# Sequential redesign of an antibody Fv against a DUF695 domain-containing protein

The target is a DUF695 domain-containing protein from Bacteroidota.

Target sequence: MKYSFNIHKYLTPTGLKKERPIIDIDNSSQYGWYFYDEINNLSSDFDYVEEIVEKIEDVLSGKTDFYEGFGFELYMIECDREKAVVKNIFEDDKVEAIIPIQEVYELMRDWRDYLRDFYK

Starting antibody Fv, VH and VL, each numbered sequentially from its first residue: VH: QVQLVQSGGEVKKPGASVKVSCKASGYNLTNSIISWVRQAPGQGLEWMGWINSRVRRTNYEQKFQGRVTMTTDTSTGTAYMELRSLTSDDTAVYYCARVGAGKSPPGPRSVLDVWGQGTTVTVSS VL: DIQLTQSPDSLAVSLGERATINCKSSQSDPFLGPLLQNVAWYQQKPGQPPKLLIYWASNRASGVPDRFSGSGSGTDFTLTISSLQAEDVAVYYCQQYEFGVFTFGGGTKVDIK

A model of the two together, with the target as the first chain:
């Protein structure tokens, strides 16, 4: 999985300049149609992103066998020691992708670190 | 047929709380996000927040943080919105609405495709 | 902190004439491609809940008559009623969704002249 972090800069109707952190995920559709939006929307709750990383680390270390999952609005992303399963909750839990857990861990860890620096 | 049916209108005193129900029928509540939107008399639509019962997350509009609680009871297919510390400014019609189910990928999840009939809450001394 | 500005606040149009409603998003950055296309339009008749008309700026919802059309990109979006009918008297709202937040425009009241 290839990704990069950026700052989205925009103007309010009153001309006020604002910024938000974003992530660009290369070929994001191969991980599910809205995977890009789902991960970007998690930035709205930094404490939750920290929790997600901790829960994945617990699975990887063997402290737990399974993480029931995380998501924002469209997906539930369930994790075990080997894989993350991206399920579409609007489509009766249709599996959109199965991603090696290490790739999802690295994404979420790096996203958490970027968000931490942005909000400090 | 997909429907959201809300509880009846309520009259409350300032400082009280109100809990509005929204029963889903014709589909499984856990397959959707429920948004709550209010409309004061003669005013526009004001989004309050949403609840995703599948991943057990809520997202509240900043104005309502600390005063609103959104919950679901999946055994009855019912969503709830509770608003605390009511003032006369909270007099409004309160709607529940389903965040859209896509007709095809990419789906229109950014829309409110099914609305409840509304619940009038009047806050008066 | 996204804001939607609708214009005009009210509009009186003769039966069979064109009604045009504008919606402007506070987001001006063209790099928001798919996110900027997440604009919807709703119709609200007196005493009724809102009804979805248009999603993704230009797609009609099921059962919506062909006289309703949406257009626009970037920060500027338009709802057009090509030939106003009596049943189209309503308030119309635009809506955008970004970062988990639904934002509505202030509404445009459409009446018969």

All structures and all changes in binding described here are computed by a structure prediction model; nothing is measured in the laboratory.

## 1. VH A101E

The first candidate carries VH A101E, in CDR-H3, and its predicted binding is reduced relative to the starting design, which stays the template. In the template, VH Ala101 is a small, nonpolar residue lying against target Phe90. The model finds no position for Glu101 that it trusts. A likely reason is that a charged side chain suits the aromatic surface of Phe90 poorly.

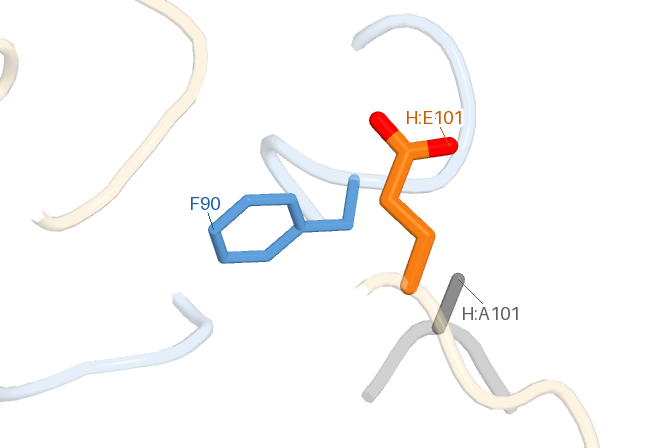
Close-up of VH A101E beside target Phe90, with the old side chain in gray, the new one in orange and the target in blue. Only one of the repeated predictions is pictured each time, with dashes for its possible hydrogen bonds; some don't hold up in repeat predictions, and the text doesn't count them.

## 2. VH N59D

VH N59D, in CDR-H2, comes out behind the template in the prediction and is not carried forward. VH Asn59 has no lasting contact with the target, and Asp59 is placed without confidence. The replacement swaps a neutral polar side chain for a negatively charged one of similar size, but the contacts do not explain why this costs modelled affinity.

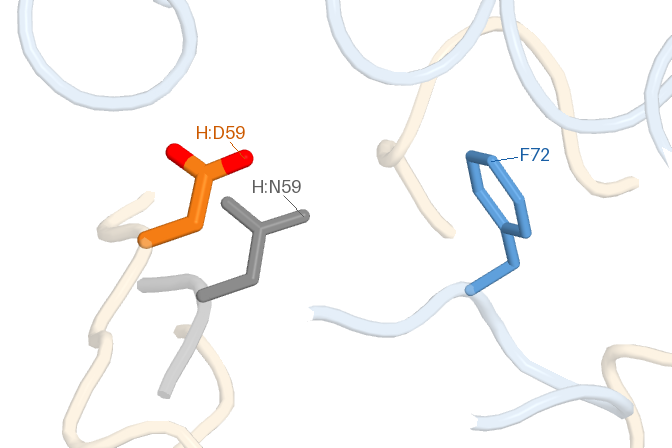
Close-up of VH N59D, with target Phe72 drawn.

## 3. VH N52L + R54M

This candidate combines two CDR-H2 replacements, VH N52L and VH R54M, and it underperforms the template in silico by a large margin. The template stands. VH Arg54 forms a salt bridge with target Asp93 and lies against target Met76, whereas VH Asn52 makes only marginal contact with target Phe72, Glu73 and Ile89. Neither new side chain is placed with confidence. Methionine carries no charge and cannot replace the salt bridge, which probably contributes to the loss, although the pair does not show how much each replacement matters.

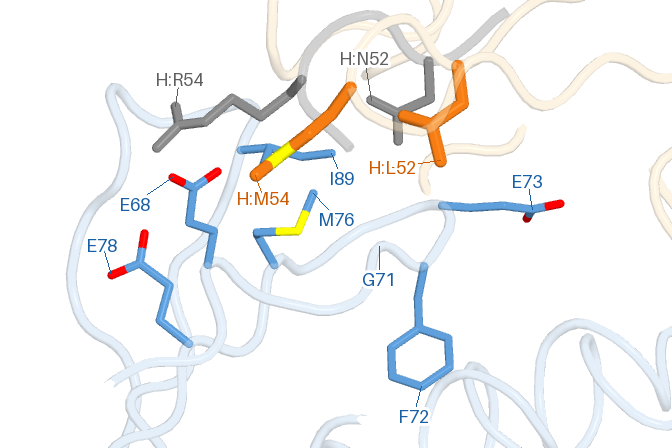
Close-up of VH N52L and R54M, with target Glu68, Gly71, Phe72, Glu73, Met76, Glu78 and Ile89 drawn.

## 4. VH S110L + VL G33F

With VH S110L in CDR-H3 and VL G33F in CDR-L1, the modelled interaction gets stronger, and this candidate becomes the template. Neither original residue has a steady target contact. Leu110 now packs against target Glu73, while VL Phe33 still touches nothing consistently. The pose also shifts: the side chain of VH Lys103 hydrogen-bonds to the backbone of target Trp33 and lies against Trp33 and Leu74, while VH Pro106 leaves Trp33. The larger Leu110 may help by adding contact surface, but the two replacements are not separated.

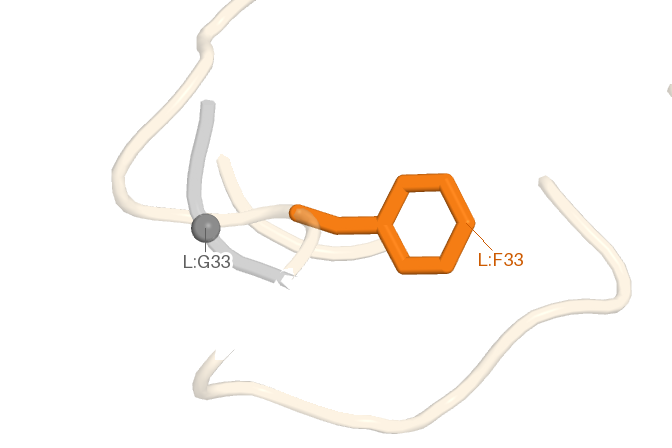
Close-up of VL G33F, with no target residue close enough to be drawn.

## 5. VH V55W

VH V55W, in CDR-H2, comes out ahead of the template in the prediction and replaces it. VH Val55 covers target Gly71 and Met76; Trp55 reaches Gly69 and Phe70 as well. The broad aromatic side chain probably suits this mostly nonpolar surface. As the pose shifts, VH Ser104 gains a hydrogen bond to target Glu91 and VH Pro108 packs against target Trp33 and Tyr36. In exchange, VH Ala101 loses Phe90, and VH Lys103 loses both its hydrogen bond to Trp33 and its contact with Leu74.

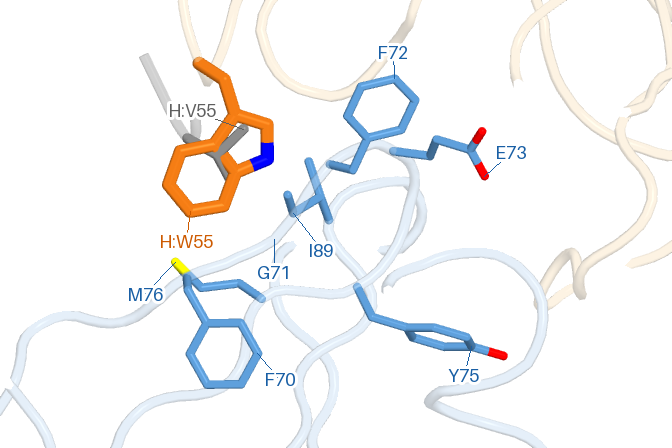
Close-up of VH V55W, with target Phe70, Gly71, Phe72, Glu73, Tyr75, Met76 and Ile89 drawn.

## 6. VH A101P

VH A101P, in CDR-H3, leaves predicted binding essentially unchanged, so the template is kept. VH Ala101 has no steady contact in this template, whereas Pro101 packs against target Leu74 and Phe90. VL Phe31 also gains contact with target Tyr36. Proline is nonpolar and compatible with this surface, yet the contacts do not show why the additional packing brings no predicted benefit.

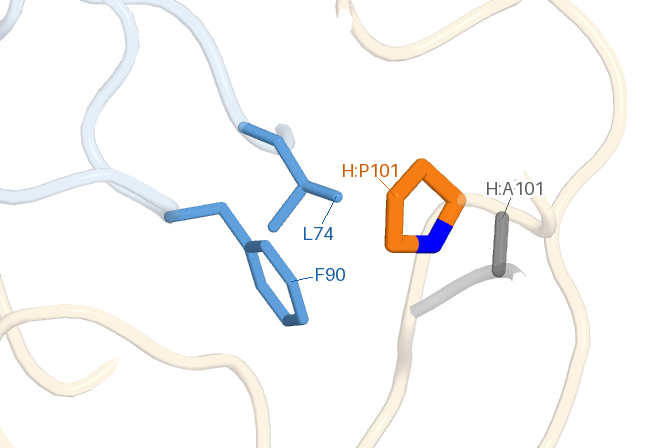
Close-up of VH A101P, with target Leu74 and Phe90 drawn.

## 7. VH V99I + A101P

Two CDR-H3 replacements, VH V99I and VH A101P, together give lower predicted affinity, and the template does not change. VH Val99 packs against target Phe90, but Ile99 makes only slight contact there. Pro101 does pack against Phe90, and VH Pro105 gains target Trp33, while VH Ser104 loses its hydrogen bond to target Glu91. Since A101P alone is neutral in this same template, the loss appears to follow from V99I; the larger isoleucine may fit less well.

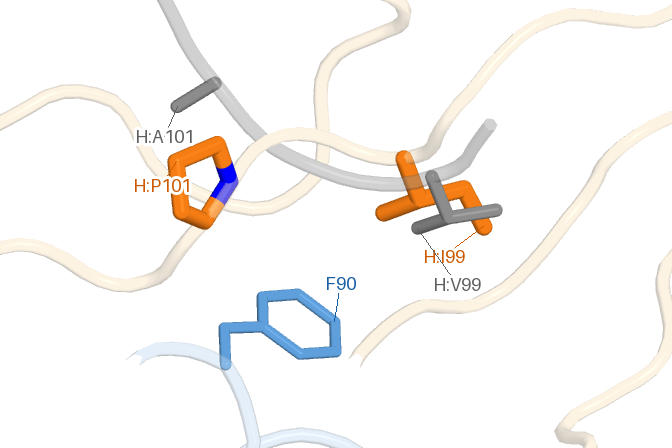
Close-up of VH V99I and A101P, with target Phe90 drawn.

## 8. VH P106R + VL Y97L

Here VH P106R, in CDR-H3, is paired with VL Y97L, in CDR-L3, and the modelled interaction becomes much weaker. The candidate is set aside. VH Pro106 packs against target Phe90 and Glu91 and makes a backbone hydrogen bond to Asn88; Arg106 has only slight contact with Trp33. VL Tyr97 both hydrogen-bonds to and packs against target Glu73, whereas Leu97 hardly reaches it. Leucine's nonpolar side chain cannot supply that hydrogen bond, a plausible part of the loss. VH Ser104 also loses Glu91, and VH Pro108 exchanges Trp33 and Tyr36 for Leu74. The two effects remain entangled.

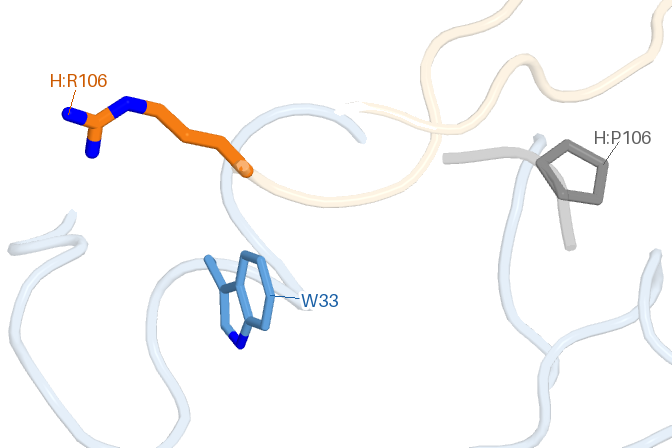
Close-up of VH P106R with target Trp33, the old binder being laid onto the new pose.

## 9. VH A101P + L112M

The CDR-H3 pair VH A101P and VH L112M outperforms the template in silico and takes its place. VH Ala101 has no steady contact, while Pro101 packs against target Phe90. Position 112 touches nothing consistently as either leucine or methionine. Elsewhere, VH Ile33 gains target Leu74, VH Arg98 gains Phe90, and VH Pro105 makes a backbone hydrogen bond to Trp33. A101P alone is neutral in this template, so the improvement seems to need Met112, whether by itself or in combination; the contacts do not settle which.

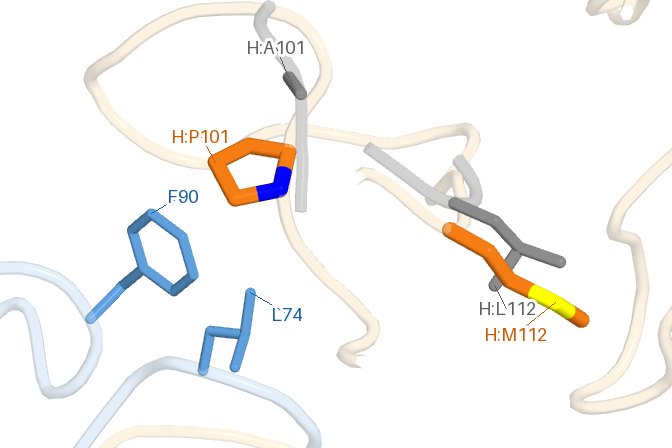
Close-up of VH A101P and L112M, with target Leu74 and Phe90 drawn.

## 10. VL F102Y

VL F102Y, in CDR-L3, lowers predicted affinity sharply, and the template is retained. Neither Phe102 nor Tyr102 has a steady target contact, so any effect must be indirect. VH Asn52 loses a hydrogen bond to the backbone of target Glu73, VH Arg98 loses Phe90, and VH Ile33 moves from Leu74 to Phe90. VH Pro105 and Arg109 gain contact with Trp33. Tyrosine adds a polar hydroxyl group, which may be poorly tolerated where it sits.

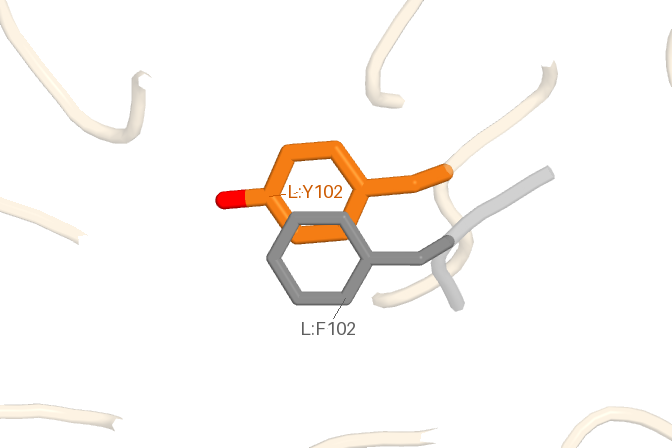
Close-up of VL F102Y, with no target residue close enough to be drawn.

## 11. VH S32K + W55L

VH S32K, in CDR-H1, and VH W55L, in CDR-H2, together leave the candidate far behind the template in the prediction, so neither is kept. VH Ser32 has slight contact with target Leu74, and Lys32 has none that lasts. Leu55 retains most of Trp55's neighbors, including target Phe70, Phe72 and Met76, but loses Gly69. In the shifted pose, VH Arg54 pairs with target Glu78, while VH Asn31 loses its hydrogen bond to Asp92 and its contact with Ile89. The lost polar contact may contribute, but the pair cannot be divided.

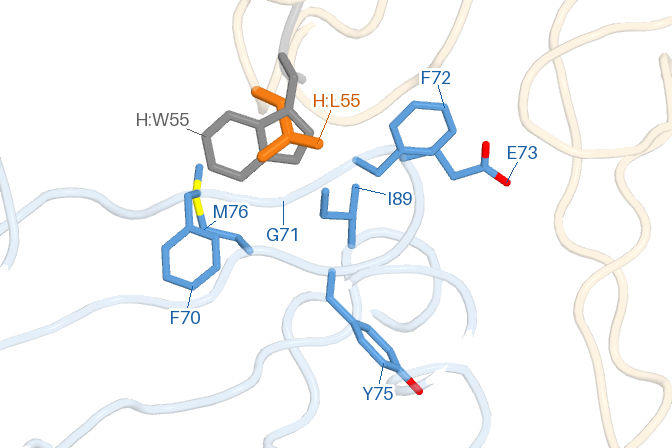
Close-up of VH W55L, with target Phe70, Gly71, Phe72, Glu73, Tyr75, Met76 and Ile89 drawn.

## 12. VH W55V

VH W55V, in CDR-H2, gives weaker predicted binding, and the template remains in place. Trp55 spans target Gly69, Phe70, Gly71, Phe72, Met76 and Ile89; Val55 keeps only Gly71 and Met76. The smaller side chain probably covers too little of this surface. New contacts from VH Trp50, Arg54 and Leu110 do not compensate in the prediction, and VH Asn31, Ile33 and Arg98 each lose a packing contact.

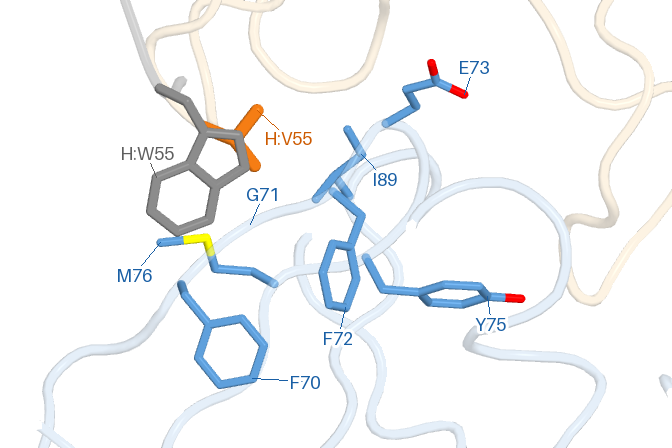
Close-up of VH W55V, with target Phe70, Gly71, Phe72, Glu73, Tyr75, Met76 and Ile89 drawn.

## 13. VH I33P

VH I33P, in CDR-H1, improves predicted binding and becomes the template. VH Ile33 packs against target Glu73 and Leu74, whereas Pro33 only grazes Leu74. The direct contact therefore shrinks, while neighbors gain: VH Ser32 now packs against Phe90 and VH Leu110 against Leu74. These gains may offset the loss, though the contacts do not fully account for the improvement.

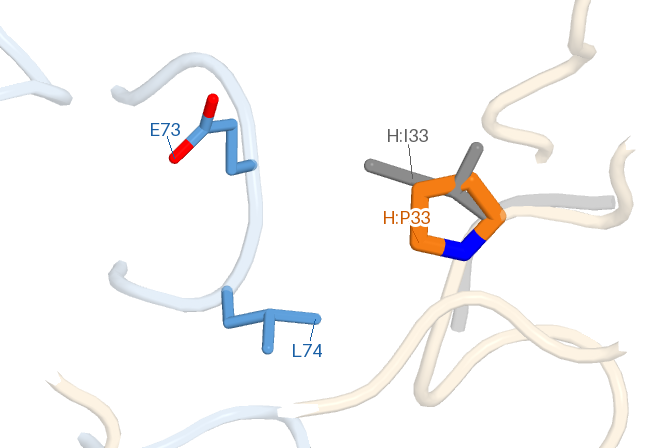
Close-up of VH I33P, with target Glu73 and Leu74 drawn.

## 14. VL F102Y

In this template, VL F102Y in CDR-L3 again reduces predicted binding, plainly though less severely than before, and it is not adopted. Position 102 still has no steady target contact with either side chain. The side chain of VH Asn52 exchanges its hydrogen bonds to the backbones of target Phe72 and Glu73 for one to Glu73 itself, and VH Trp50 moves from Phe72 to Glu73. An indirect cost of the added hydroxyl remains the simplest inference.

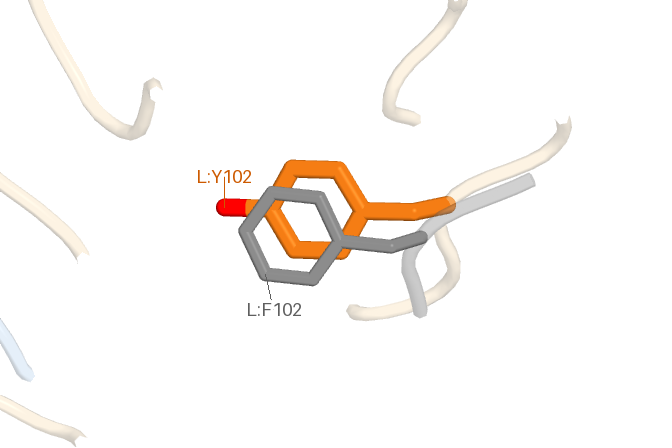
Close-up of VL F102Y, with no target residue close enough to be drawn.

## The resulting design

The best design overall is the one that gains VH I33P. It also carries VH V55W, A101P, S110L and L112M and VL G33F, and its predicted binding is far better than that of the starting design.

Final antibody Fv, VH and VL: VH: QVQLVQSGGEVKKPGASVKVSCKASGYNLTNSPISWVRQAPGQGLEWMGWINSRWRRTNYEQKFQGRVTMTTDTSTGTAYMELRSLTSDDTAVYYCARVGPGKSPPGPRLVMDVWGQGTTVTVSS VL: DIQLTQSPDSLAVSLGERATINCKSSQSDPFLFPLLQNVAWYQQKPGQPPKLLIYWASNRASGVPDRFSGSGSGTDFTLTISSLQAEDVAVYYCQQYEFGVFTFGGGTKVDIK

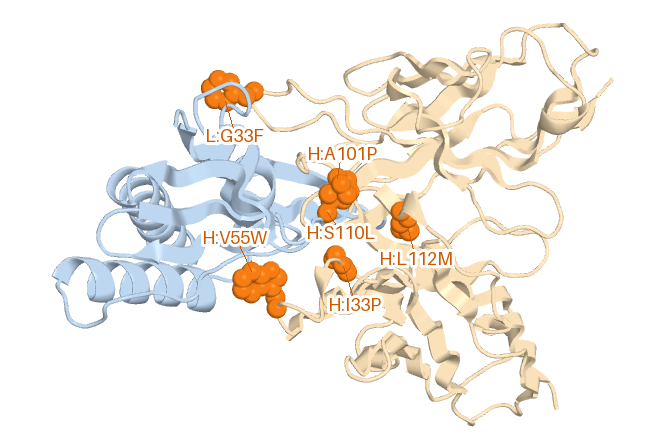
The whole final complex, with the target in pale blue, the binder in pale orange and the side chains that differ from the start as orange spheres.

## What this target wants from a binder

The predictions favor a broad aromatic side chain at VH 55, over target Gly69 to Phe72, Met76 and Ile89. Tryptophan outperforms valine in both directions of exchange; leucine is tested only alongside S32K.

Around target Glu91, Asp92 and Asp93, they favor polar or positively charged partners: VH Ser104, Asn31 and Arg54 respectively. Replacing Arg54 with an uncharged residue is best avoided, although its loss is modelled only together with that of Asn52, which hydrogen-bonds to the backbones of Phe72 and Glu73.

Near target Phe90 and Leu74, compact nonpolar residues suit CDR-H3. Valine is preferred to isoleucine at VH 99, and proline is acceptable at VH 101, where glutamate is not. Leucine at VH 110 is promising, but arrives with VL Phe33. Keeping VH Pro106 and the hydrogen-bonding VL Tyr97 is prudent, since they are only changed together.

Residues without direct contact matter too. The predictions favor phenylalanine over tyrosine at VL 102 and asparagine over aspartate at VH 59, and they support proline at VH 33 despite its slight contact. Counting contacts alone is therefore an unreliable guide to predicted binding here.